Fitting a nanobody to an ester cyclase

How does a protein grip a surface made largely of loops, where prolines and glycines lie among acidic and oily side chains? Nonpolar patches reward burial, but polar groups stripped of water need new partners. This is the problem posed by our target, an ester cyclase from Halobacteria. Every structure and binding outcome here is computed, not measured.

The target sequence is: MAQASTDTEQLLSEYANMWNEREYAKIPDLVSESFVIYDPAAPGGVARGRDGLEQFMRGIVSGFPDFHVTVLDTLSSEDKVMYEGRLSMTHEGEFDGIPPTGKKVELRYMGIIEIADGKVQQHRVYFNQLEALEQLGLTED

The starting nanobody is: QLQLVESGGGLVQAGGSMRLSCAASRNIGTSEVGWHRQAPGKQRELVAKILLDDTDYADSVKGRFTISRDNTKNTVYLQMNSLKVEDTAVYYCAAYFHFLRREYWGQGTQVTVSS

Numbering runs sequentially along each chain and follows no antibody scheme. Mutations are always in the binder, and target residues are identified as such.

At the start, Thr30 in the binder's CDR1 loop hydrogen-bonds to target Asp96, while Leu51 and Leu52 in CDR2 rest on target Pro43. In CDR3, Phe99 sits in a largely nonpolar patch that includes target Ala41, Phe95 and Phe127. Each candidate is made from, and compared with, the best design so far, called the working design.

Problem. Judge arginine in place of Asn27, in CDR1, with tyrosine in place of Phe97, in CDR3. Does predicted binding drop?

Solution. Yes, it drops. Position 27 still meets target Glu94, but Tyr97 loses touch with target Gly97, and CDR3 hydrogen bonds from Leu100 and Arg101 disappear. Either mutation could be responsible.

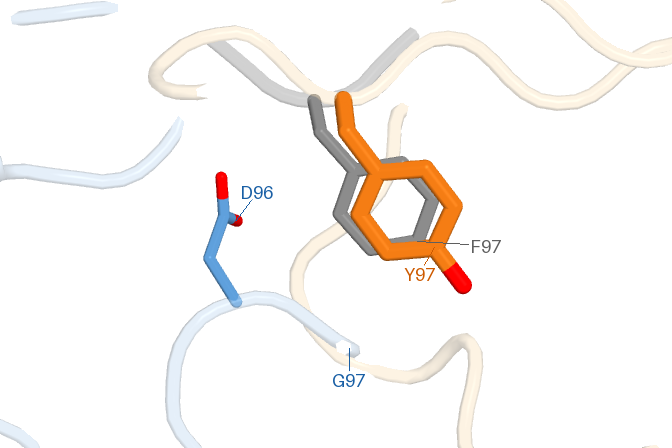
Tyrosine in place of Phe97 near target Asp96 and Gly97, with the old side chain gray, the new orange and the target blue. Throughout, dashed lines are the polar contacts of just the one model drawn; the discussion ignores those that don't recur across predictions.

Problem. Is phenylalanine in place of Leu51 expected to keep, gain or lose binding?

Solution. It is likely to lose a great deal. Leucine lies against target Pro43, whereas this candidate cannot be placed reliably on the target. The ring may be too bulky here.

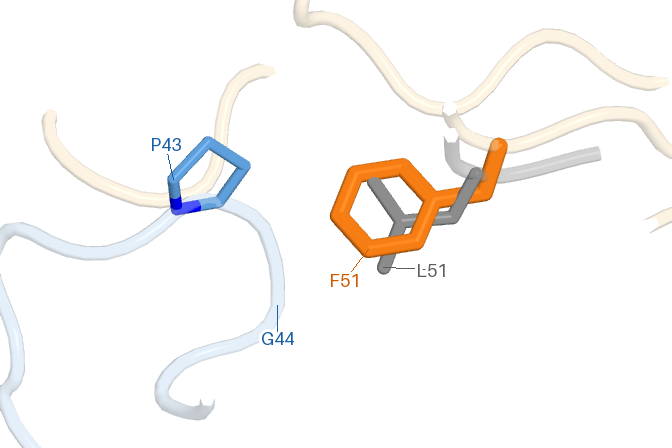
Phenylalanine in place of Leu51, with target Pro43 and Gly44.

Problem. Consider lysine in place of Asn27 with asparagine in place of Arg102, in CDR3. Does the pair raise, lower or preserve predicted binding?

Solution. It lowers it sharply. Asn27 touches target Glu94, and Arg102 grazes target Leu138, Glu140 and Asp141. No dependable complex emerges to show which replacement does the harm.

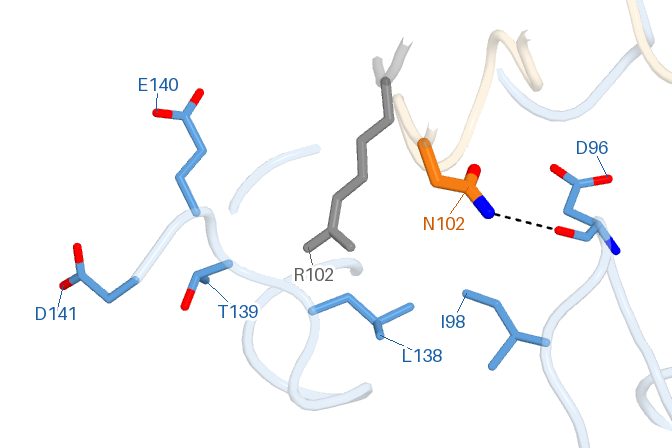
Asparagine in place of Arg102, with target Leu138, Glu140 and Asp141.

Problem. Judge valine in place of Arg102: does modelled binding drop?

Solution. Yes, it falls. Valine makes no lasting contact with the target's acidic tail, and binder Leu52 slips off target Pro43. Arginine's charge or reach may matter despite its light touch.

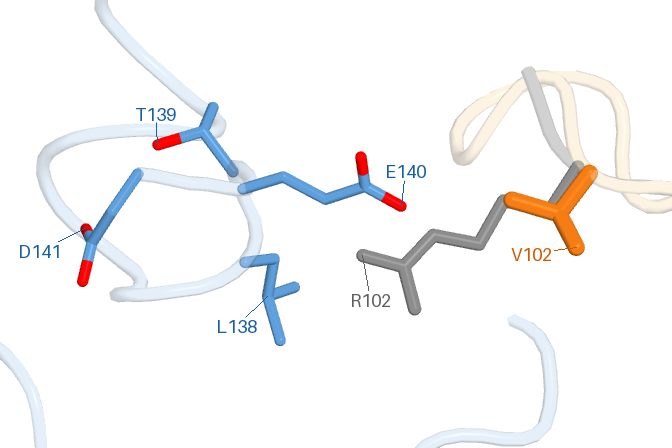
Valine in place of Arg102, with target Leu138 through Asp141.

Problem. Would you expect asparagine in place of Phe97 to keep, gain or lose binding?

Solution. It is likely to keep it. Packing against target Asp96 and Gly97 gives way to a hydrogen bond with that aspartate, which also gains a backbone bond from binder Thr30 and loses one from binder Leu100. The exchanges seem to cancel, and the start remains the working design.

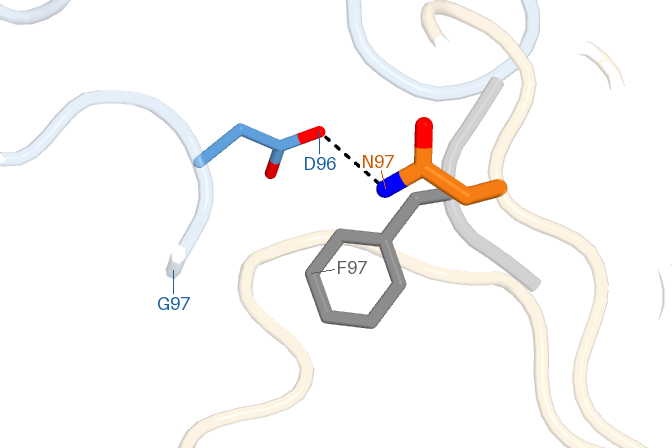
Asparagine in place of Phe97, with target Asp96 and Gly97.

Problem. Consider tryptophan in place of Phe99 with methionine in place of Arg101. Do they raise, lower or preserve computed binding?

Solution. They raise it, and both enter the working design. Trp99 retains most of the nonpolar patch, though not target Ala132 or Leu136. Met101 lies against target Gln129 without arginine's hydrogen bond, while the backbone of binder His98 gains a bond to that glutamine. Neither mutation can be credited alone.

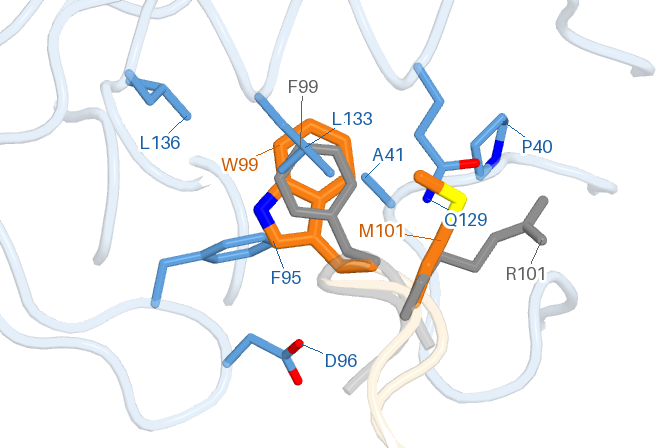
Tryptophan in place of Phe99 and methionine in place of Arg101, with target Ala41, Phe95 and Gln129.

Problem. Judge tyrosine in place of His98 with asparagine in place of Trp99. Does predicted binding drop?

Solution. Yes, it drops. Tyr98 keeps histidine's contacts with target Pro40, Gly44 and Gly45, but the binder shifts, and Asn99 leaves target Phe95, Phe127 and Leu133. New hydrogen bonds apparently fail to repay the lost nonpolar burial.

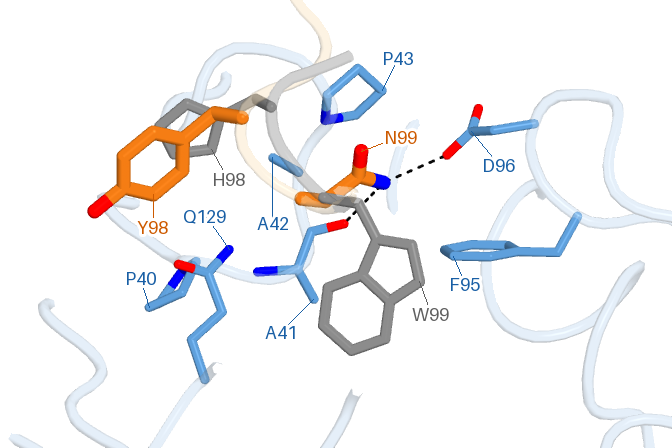
Tyrosine in place of His98 and asparagine in place of Trp99, with target Pro40 through Pro43 and Phe95.

Problem. Should tyrosine in place of Leu52, with leucine in place of Met101, keep, gain or lose binding?

Solution. A loss is expected. Tyr52 still meets target Pro43, and Leu101 reaches target Leu133 as well as Gln129. The cost may lie in CDR1, where Arg26 leaves target Gly97 and Asn27 loses a hydrogen bond to target Glu94.

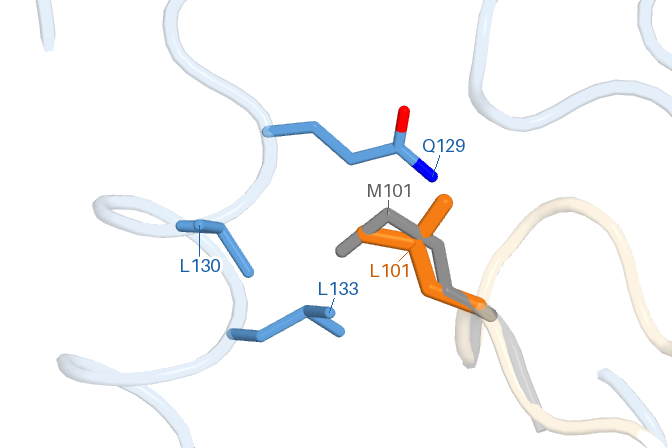
Leucine in place of Met101, with target Gln129, Leu130 and Leu133.

Problem. Consider asparagine in place of His98 with leucine in place of Trp99. Do they raise, lower or preserve modelled binding?

Solution. They raise it, and this candidate becomes the working design. The Asn98 side chain and Leu99 backbone both hydrogen-bond to the backbone of target Pro40. Leucine gives up target Leu133 but still touches target Ala41, Phe95 and Phe127. Together, the smaller residues may fit the target loop more closely while keeping the oily patch covered.

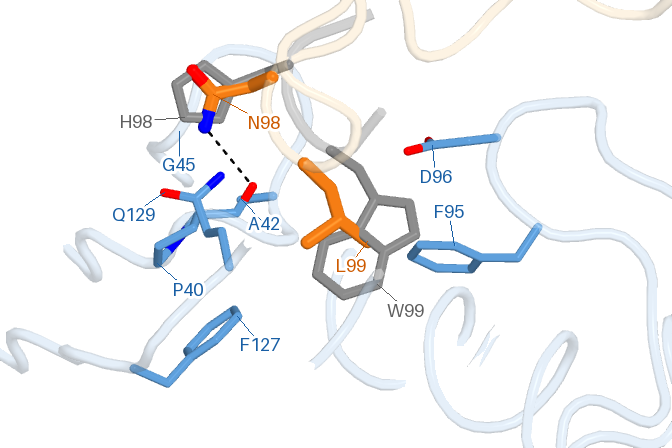
Asparagine in place of His98 and leucine in place of Trp99, with target Pro40, Phe95 and Phe127.

Problem. Judge histidine in place of Phe97: does computed binding drop?

Solution. Yes, it declines. Histidine adds hydrogen bonds to target Asp96, which phenylalanine only leans on, but binder Leu99 loses its packing and backbone bond with target Pro40. The local gain seems to cost a better interaction nearby.

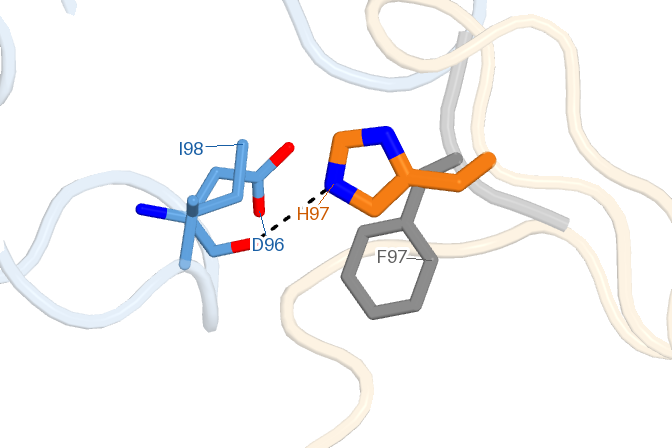
Histidine in place of Phe97, with target Asp96 and Ile98.

Problem. Is asparagine in place of Leu52 expected to keep, gain or lose binding?

Solution. A large loss is likely. Leucine's contact with target Pro43 vanishes, and asparagine merely brushes target Val46, Ala47, Arg48 and Gln55. The binder moves, gaining a salt bridge from Arg26 but losing hydrogen bonds from Asn27 and Thr30. Nonpolar contact with the proline probably helps set its orientation.

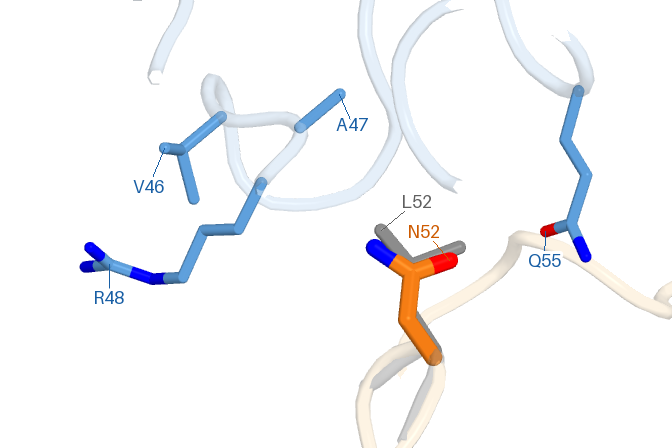
Asparagine in place of Leu52, with the old binder overlaid on the new pose near target Val46, Ala47, Arg48 and Gln55.

Problem. Consider proline in place of Asn27 with tyrosine in place of Phe97. Do they raise, lower or preserve predicted binding?

Solution. They lower it. Tyr97 rests on target Asp96 as phenylalanine does, while Pro27 touches target Glu94 but cannot donate asparagine's hydrogen bond. That loss is a plausible cause, though tyrosine may contribute.

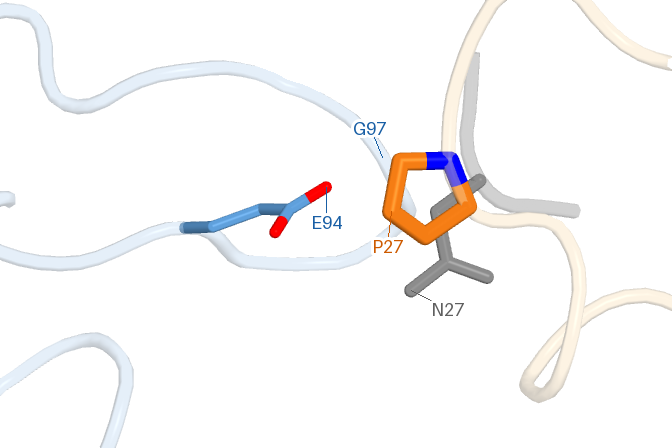
Proline in place of Asn27, with target Glu94 and Gly97.

Problem. Judge lysine in place of Thr30: does modelled binding drop?

Solution. Yes, it drops. Lysine keeps contact with target Pro43 but loses the hydrogen bond to target Asp96, and binder Asn27 loses its bond to target Glu94. A positive charge seems a poor substitute for a well-placed hydroxyl.

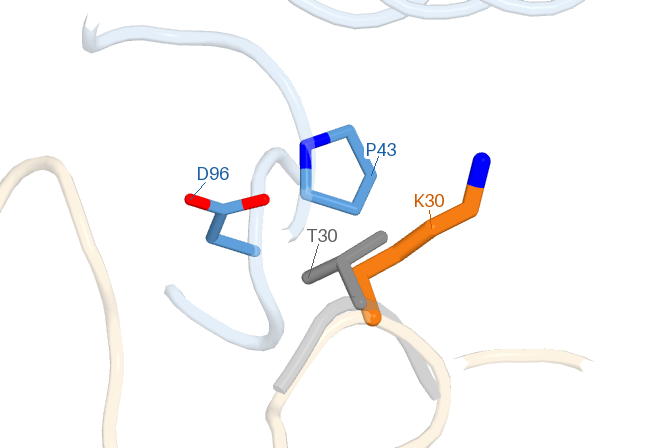
Lysine in place of Thr30, with target Pro43 and Asp96.

Problem. Would you expect tyrosine in place of Thr30, with threonine in place of Leu99, to keep, gain or lose binding?

Solution. The pair is likely to lose heavily. Tyr30 touches target Pro43 without bonding to target Asp96. Thr99 bonds to that aspartate but abandons target Pro40, Phe95 and Phe127. Both changes may weaken the grip.

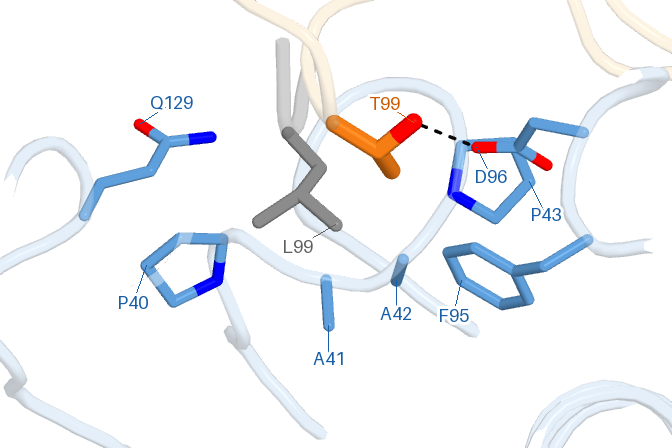
Threonine in place of Leu99, with target Pro40, Ala41, Phe95 and Asp96.

Problem. Consider glycine in place of Asn98 with phenylalanine in place of Leu99. Do they raise, lower or preserve computed binding?

Solution. They lower it greatly, leaving no trustworthy arrangement to inspect. Glycine cannot make asparagine's side-chain bond to target Pro40 and may loosen the loop. Phenylalanine fits in the starting design, so its effect may depend on its neighbours.

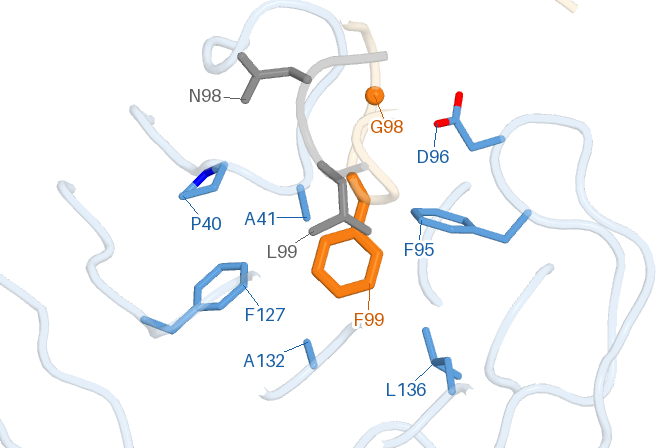
Glycine in place of Asn98 and phenylalanine in place of Leu99, with target Pro40, Phe95 and Phe127.

Problem. Judge lysine in place of Arg102: does predicted binding drop?

Solution. No, it holds steady, and the working design keeps arginine. Arg102 now bonds to the backbone of target Leu138 and touches target Glu140, whereas lysine finds no lasting partner. Given the earlier loss with valine, positive charge near this acidic tail may matter more than any particular contact.

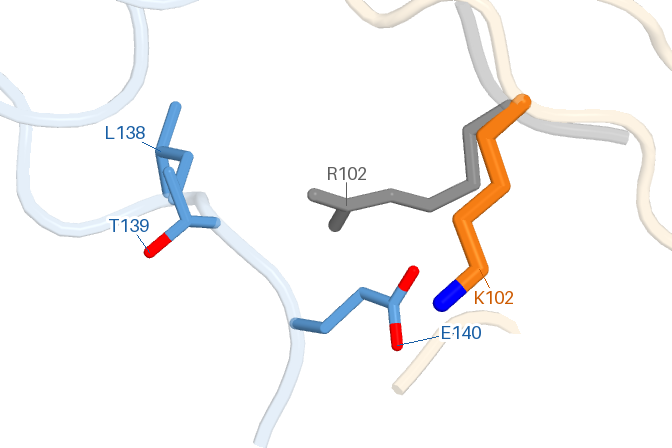
Lysine in place of Arg102, with target Leu138, Thr139 and Glu140.

Problem. Should alanine in place of Ser31, in CDR1, keep, gain or lose binding?

Solution. A gain is expected, and alanine joins the working design. Neither residue touches the target consistently, so the contacts do not explain the result.

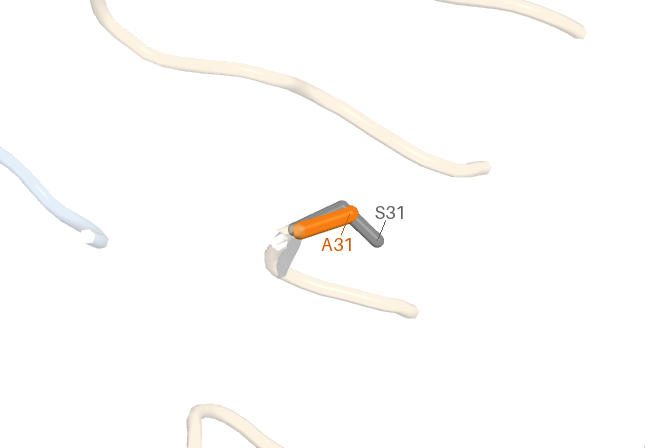
Alanine in place of Ser31, with no target residue close enough to draw.

Problem. Consider isoleucine in place of Thr30 with tyrosine in place of Leu99. Do they raise, lower or preserve modelled binding?

Solution. They lower it steeply, and the binder's placement becomes uncertain. Isoleucine lacks the hydroxyl that bonds to target Asp96, and tyrosine may push a polar group into leucine's oily surroundings. Their effects cannot be separated.

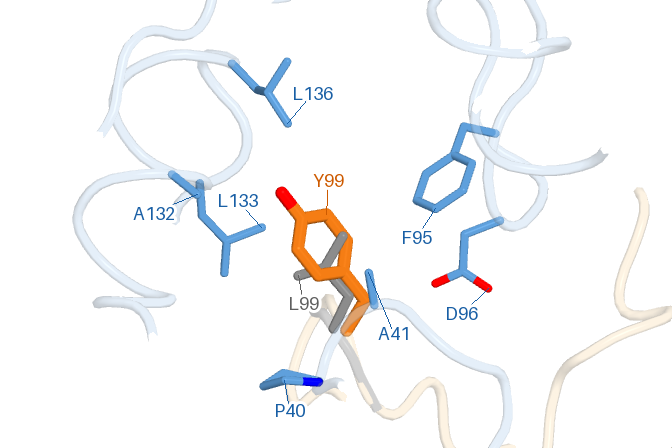
Tyrosine in place of Leu99, with target Pro40, Ala41 and Phe95.

The best design overall carries alanine in place of Ser31, asparagine in place of His98, leucine in place of Phe99 and methionine in place of Arg101. It is predicted to bind far better than the start, with a confidently modelled interface.

Its sequence is: QLQLVESGGGLVQAGGSMRLSCAASRNIGTAEVGWHRQAPGKQRELVAKILLDDTDYADSVKGRFTISRDNTKNTVYLQMNSLKVEDTAVYYCAAYFNLLMREYWGQGTQVTVSS

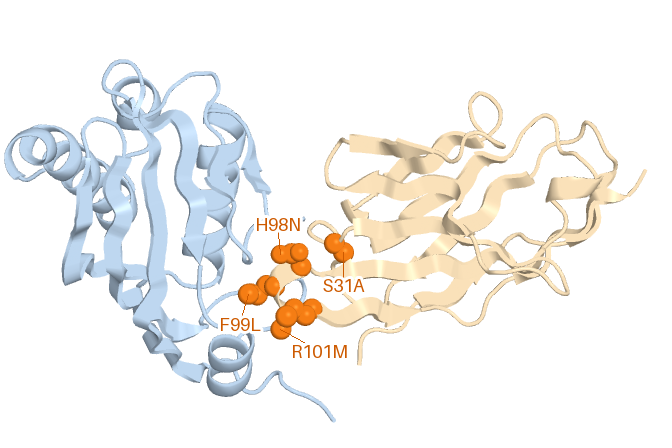
The whole final complex, with the target pale blue, the binder pale orange and side chains that differ from the start as orange spheres.

What, then, does this target want? In CDR3, the predictions favor asparagine at 98 paired with leucine at 99, bonding to the backbone of target Pro40 while covering target Ala41, Phe95 and Phe127. Around them they favor keeping Phe97, Met101 against target Gln129, and a positive side chain at 102, although methionine's own contribution is not isolated.

In CDR1 they favor short hydrogen-bond donors, Asn27 for target Glu94 and Thr30 for target Asp96, along with alanine at 31. In CDR2 they favor leucines at 51 and 52 against target Pro43. They disfavor phenylalanine at 51, asparagine at 52, loss of the hydroxyl at 30, and combinations that put a small polar residue or tyrosine at 99. Extra hydrogen bonds appear to help only when the surrounding nonpolar packing largely survives.